The target was an HNH endonuclease, or possibly a single domain of one. Its site was a largely helical surface near the N-terminus, with nearby loops forming one edge.

Target sequence: MRERYLDVAIKMSELGAPHLRATHRHSRQFLRGVTDFDNEGNYAWKRGHYASESYQFSENAHPSRNLKDYSGILHGEHVIPLKLVFERWVEMVENGETPASQRNFLDRHLIVVWITIEEQQRVDRELKLRTKMPKGWTWNDDRFARLTVANIKIQELSEH

Starting binder, a 64-residue minibinder: MSILEKLFKIIVEFIENPPEEMFKLFLSMIDDLGKFLGVSKEKVEKIKKELKKKYEENEKKKKS

The two are predicted to dock like this:
Amino acid sequence: MRERYLDVAIKMSELGAPHLRATHRHSRQFLRGVTDFDNEGNYAWKRGHYASESYQFSENAHPSRNLKDYSGILHGEHVIPLKLVFERWVEMVENGETPASQRNFLDRHLIVVWITIEEQQRVDRELKLRTKMPKGWTWNDDRFARLTVANIKIQELSEH
Amino acid sequence: MSILEKLFKIIVEFIENPPEEMFKLFLSMIDDLGKFLGVSKEKVEKIKKELKKKYEENEKKKKS
């Protein structure tokens, strides 16, 4: 499902950056399709299908990975705030970046890590990183910087 | 082909059976893009009706 949403995002960019900006709230929310659905097209938060090896968990969230429903227990945290990924992508479209470059950018930066509610509060409220990256961060830096400064360790994948 | 019709074609070809939340998002994108381009409400509603019809047909196929 991730690959299909990436392909559609690139097809939508072929309509041009002005069209993405004209529908910006909806186009931004469309990018959730890259992160939020299982291979059957079901919303992952309601079904617990994200217990698959394709999703990352923090060490503290990992014991809960097999729950049928993550609501109220785990939070699917975009490692980079969705608004920032969208705005950078639209800039890439405006600058004439190739479809392959755009797709690689989206694929690399549209990542969700399952964290605990306590960890979410540490990022969002204590560190105030709900909508921004740490000061001085650039697109060449660690994608996981918001989690790293919050001392949130990502569980190593058993099969890569 | 108009840009609005291109967006409709992309939705139909790519996502036969989107989650309901995503389908509502597509309808809203068609509305906003239609307003931006100055497309008549009549044409916008026709495109949305066709998309709704295809979505409902696909939902019935899932249950069969």

The binder met this site through two helices and the loop between them. Every swap below was made in the binder, on the best design so far, called the baseline. All structures, and all verdicts on whether binding rose, fell or held, came from computation rather than measurement.

Predicted affinity for the target after I10V, F14L, M22Q and F36W was greatly reduced. Binder I10 had rested against target K11, F14 against target R4, Y5 and V8, M22 against target Y5, F30 and F37, and F36 against target H19 and A22. The variant could not be placed reliably on the target. Disturbing so much nonpolar contact at once may have been the cause, though no single swap could be blamed.

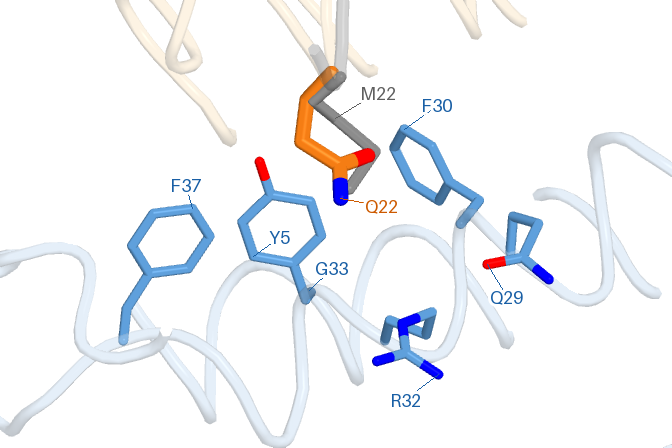
M22Q beside target Y5, F30 and F37, with the old side chain gray, the new one orange and target residues blue, as in all the close-ups. Throughout, dashed lines are the polar contacts of just the one model drawn; only those that persist from model to model count as bonds in the text.

The L37E variant's predicted affinity rose above the baseline. The leucine, in the second helix, had only grazed target H19, whereas the glutamate hydrogen-bonded to it. A carboxylate suits a histidine neighbor, which probably explained the gain. Binder I10 and M29 also reached target M12 and T23, respectively. L37E was carried forward.

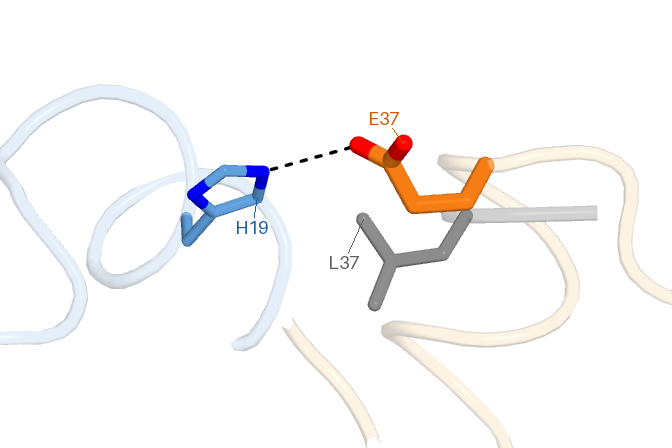
L37E beside target H19.

Relative to the baseline, I3W, E16D, L33Q and F36V greatly weakened the modelled association. The tryptophan kept the isoleucine's partners, target L15 and H19, and the aspartate lost a faint contact with target R4. Binder L33 had lain against target H19 and T23, and F36 against target H19 and A22, but their replacements hardly reached these residues. Loosening this nonpolar cover around the histidine was a plausible cause.

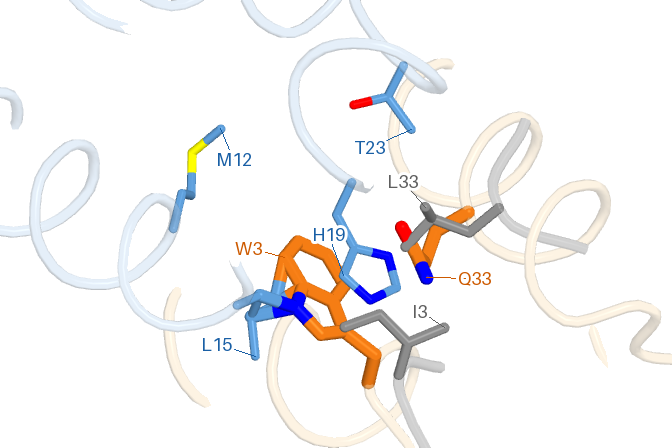
I3W and L33Q with target M12, L15, H19 and T23.

Computed affinity after E16D alone was essentially unchanged. Both acids, in the binder's loop, merely brushed target R4, so shortening the side chain had little to disturb. This suggested that the other swaps had driven the preceding loss. The baseline kept E16.

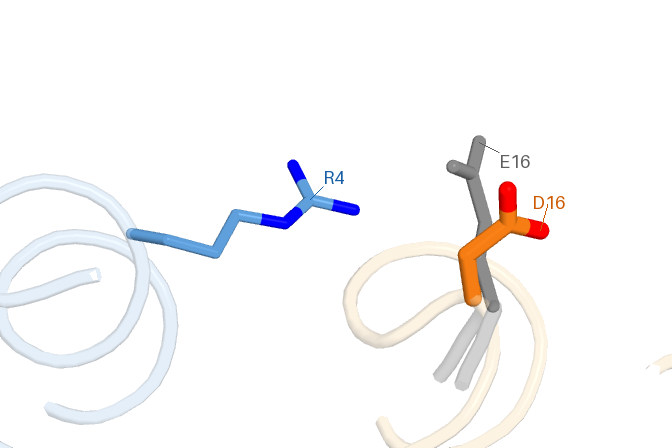
E16D beside target R4.

The variant with I15Q and F26M sank below the baseline in predicted affinity. Binder position 15, in the loop, lost its marginal contact with target R4, while methionine at 26 still met target F30. A flexible chain may have fitted that ring less well than phenylalanine had, but the contacts did not settle which swap mattered.

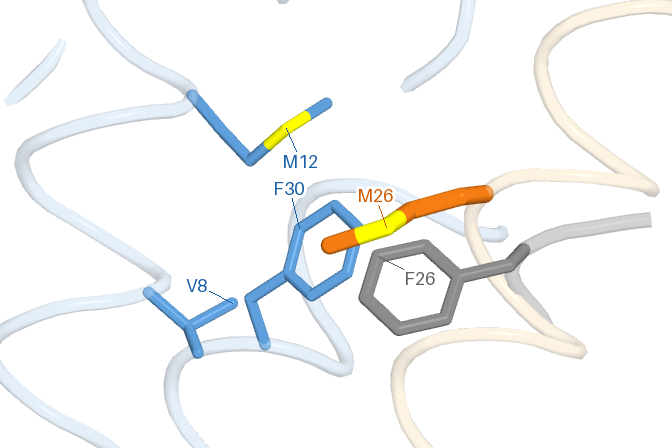
F26M with target V8, M12 and F30.

Against the baseline, E21R and S28G strengthened the predicted association. Both sat in the second helix. Arginine hydrogen-bonded to target Y43 and lay against it, as glutamate had, and glycine gave up most of the serine's contact with target H26. Neither change explained the gain directly, although binder F14 picked up target Y5 and binder L25 picked up target F30, hinting at a shift in seating. Both swaps were kept.

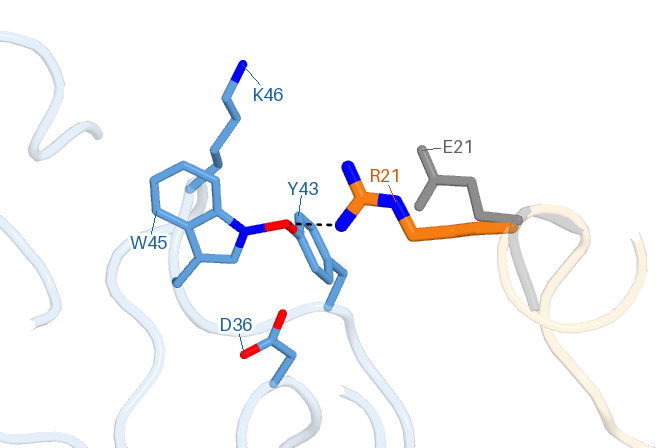
E21R with target D36, Y43, W45 and K46.

Modelled affinity after F14L and R21I was reduced. Binder F14, in the first helix, had touched target R4, Y5 and V8 and made a backbone hydrogen bond with R4; leucine met only V8 and K11. Isoleucine at 21 touched target F37 and Y43 but could not keep the arginine's hydrogen bond to Y43. Either the smaller side chain at 14 or the change at 21 could have been responsible.

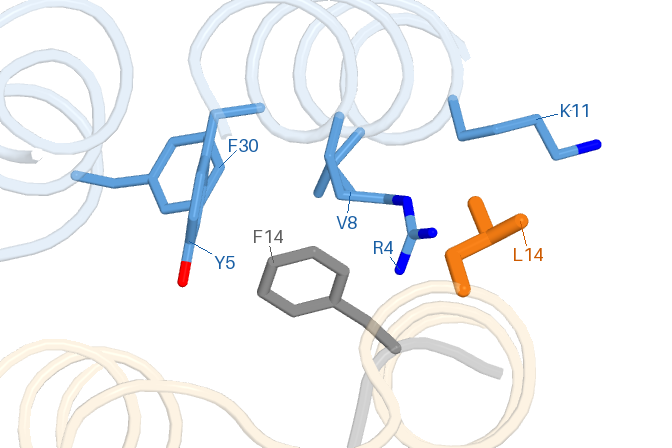
F14L with target R4, Y5, V8, K11 and F30.

With N17T, P19N, L25I and D32A, predicted affinity climbed above the baseline. In the binder's loop, position 17 went from skimming target R4 to resting on target Y5, and asparagine at 19 kept the proline's contact with target F37 while adding a hydrogen bond to target Y43. Isoleucine at 25 retained target H26, Q29 and F30. Alanine at 32 still touched target T23 but gave up a salt bridge to target R25 and a hydrogen bond to H26.

The new loop contacts may have outweighed those losses, and exposed polar pairs often contribute little because water competes for them. Binder F14 also moved from target R4 and Y5 toward D7 and K11. All four swaps entered the baseline, with none individually credited.

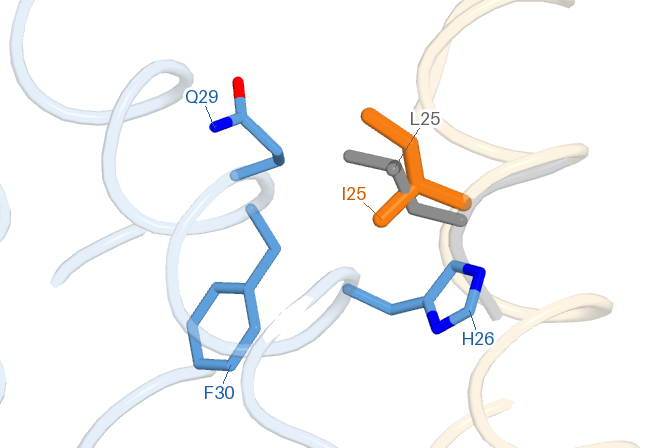
L25I with target H26, Q29 and F30.

Relative to this baseline, M22Y and G28L weakened the computed association. Tyrosine kept the methionine's contacts with target Y5, F30 and F37 and added hydrogen bonds to target D36 and the G33 backbone. Leucine reached target H26 more fully than glycine had. However, binder K6, in the first helix, lost target E14 and L15, so the added bulk may have displaced the binder.

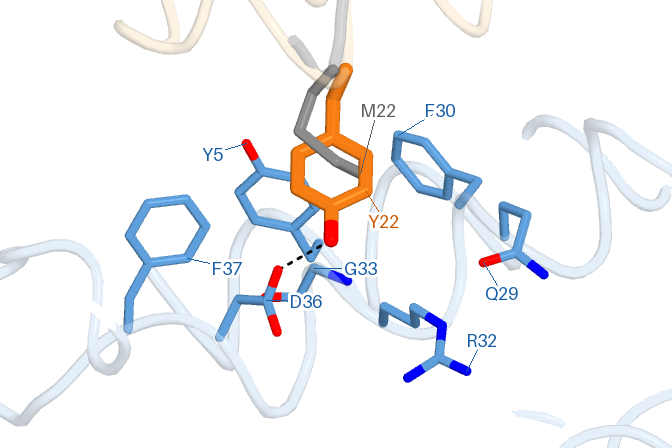
M22Y with target Y5, F30, G33, D36 and F37.

Predicted affinity after L33A was lower. Leucine had covered target H19 and T23 from the second helix, and alanine was too short to do more than graze them. Binder K6 also lost target E14, and binder L7 lost target M12. This lone swap suggested that position 33 needed a sizeable side chain, consistent with the earlier variant containing L33Q.

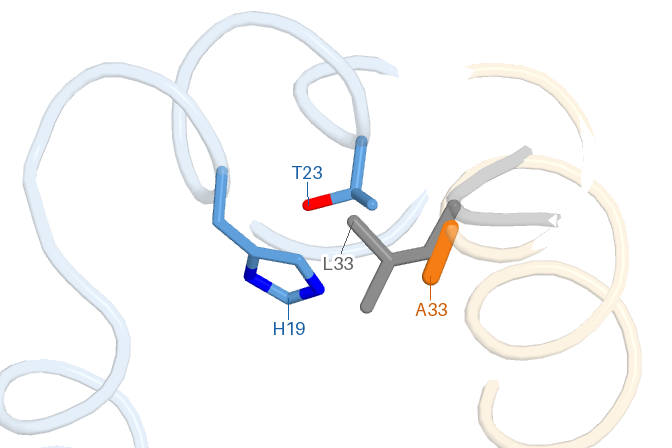
L33A with target H19 and T23.

The variant combining I10V, N19M, M22H and F26V fell far below the baseline in modelled affinity. Valine at 10 lost target L15, and valine at 26 lost target V8 and M12. Methionine at 19 dropped the hydrogen bond to target Y43, while histidine at 22 gained one to target Y5 but lost target F30. Binder K6 detached as well. Thinning the hydrophobic center probably cost more than the new polar contact returned.

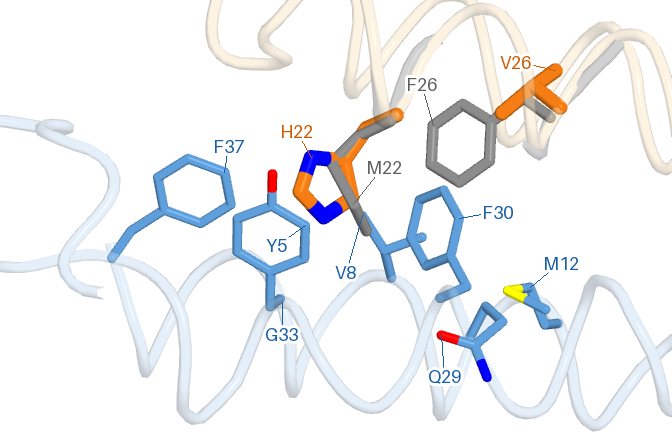
M22H and F26V with target Y5, V8, M12, F30 and F37.

Compared with the baseline, K6E weakened the predicted association. Lysine had lain along target E14 and L15 and hydrogen-bonded to the E14 backbone. Glutamate scarcely touched either. It could not donate that bond and placed a negative charge near an acidic residue, both likely reasons for the decline.

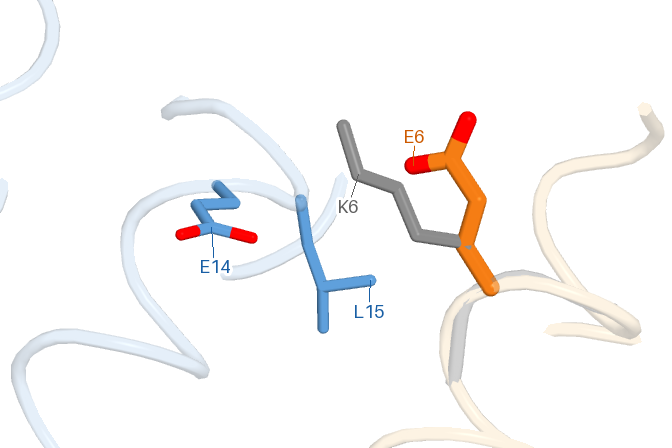
K6E with target E14 and L15.

Computed affinity after T17L and A32Q stayed about the same. Leucine extended the threonine's contact with target Y5 to M1 and R4, glutamine kept target T23 and hydrogen-bonded to H26, and binder E16 formed a salt bridge with target R4. The added contacts brought no net benefit, perhaps because they lay at the rim of the site. Neither swap was kept.

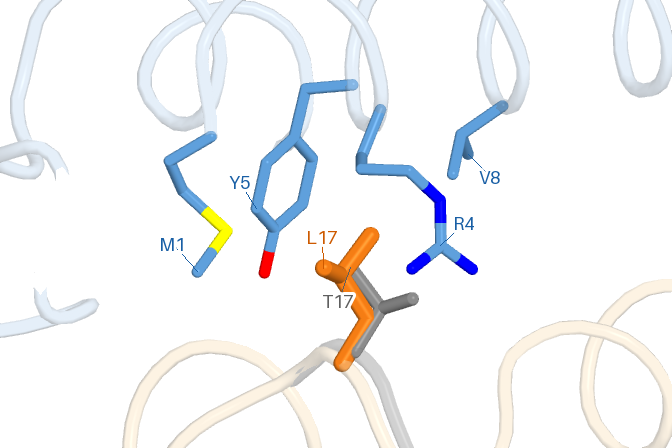
T17L with target M1, R4, Y5 and V8.

The I11V variant's expected affinity dropped below the baseline. Isoleucine had made only slight contact with target M12, and valine made no lasting contact with the target. Binder K6 also came away from target E14 and L15, suggesting that I11 helped position the first helix.

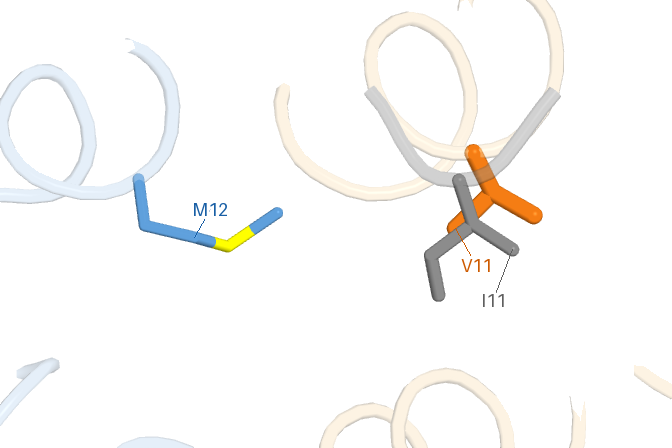
I11V beside target M12.

Relative to the baseline, I3L, N19M, G28L and M29E sharply weakened the modelled association. Leucine at 3 lost target H19, methionine at 19 traded the Y43 hydrogen bond for target M1 and Y5, and leucine at 28 leaned on target H26. Binder M29 had nestled among target M12, T23, H26, S27 and F30. Glutamate hydrogen-bonded to T23 and S27 but put a charge beside nonpolar M12 and F30. Burying that charge was a likely cost, though it was not tested alone.

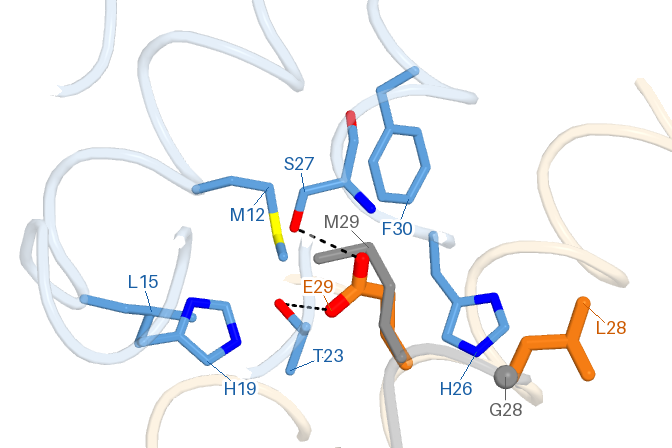
M29E and G28L with target M12, T23, H26, S27 and F30.

Predicted affinity after R21Q was reduced. By this stage the arginine only brushed target Y43, whereas glutamine rested on it and formed a hydrogen bond, so local contacts did not explain the loss. Losing a positive charge near target D36 may have mattered, as may the departure of binder L7 from target M12 and binder F14 from target D7 and K11.

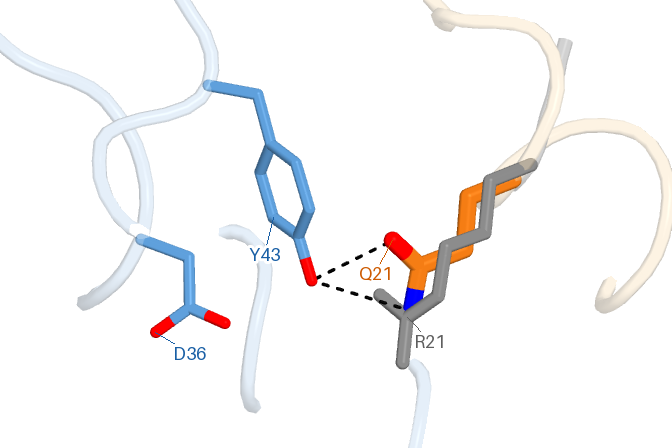
R21Q with target D36 and Y43.

The best design overall carried N17T, P19N, E21R, L25I, S28G, D32A and L37E. It was predicted to bind far better than the start, with a confidently modelled interface.

Final binder: MSILEKLFKIIVEFIETPNERMFKIFLGMIDALGKFEGVSKEKVEKIKKELKKKYEENEKKKKS

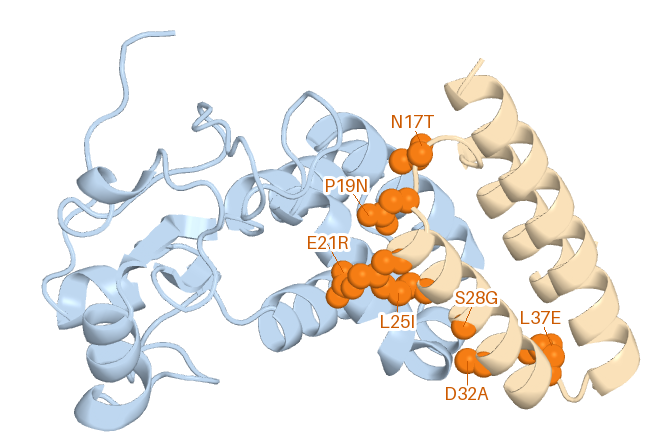
The whole final complex, with the target pale blue, the binder pale orange and side chains that differ from the start as orange spheres.

The predictions favored a binder with a full hydrophobic face. On the first helix, I3, L7, I10 and F14 covered the target from D7 to H19, with I11 apparently in support. On the second, M22, I25, F26 and M29 surrounded target F30, while L33 and F36 covered target H19. Around this face, they favored lysine at binder position 6 for the target E14 backbone, glutamate at 37 for target H19, and arginine over glutamine at 21. T17, N19, G28 and A32 belonged to improved variants, but only in combination.

The predictions argued against shortening binder I11 or L33 and against an acid at 6. Less certainly, since the swaps came in groups, they disfavored smaller side chains at 10, 14, 26 and 36, polar replacements at 22 and 29, and leucine at 28. Extra hydrogen bonds were no guarantee of better predicted binding, particularly when they came at the expense of the hydrophobic face.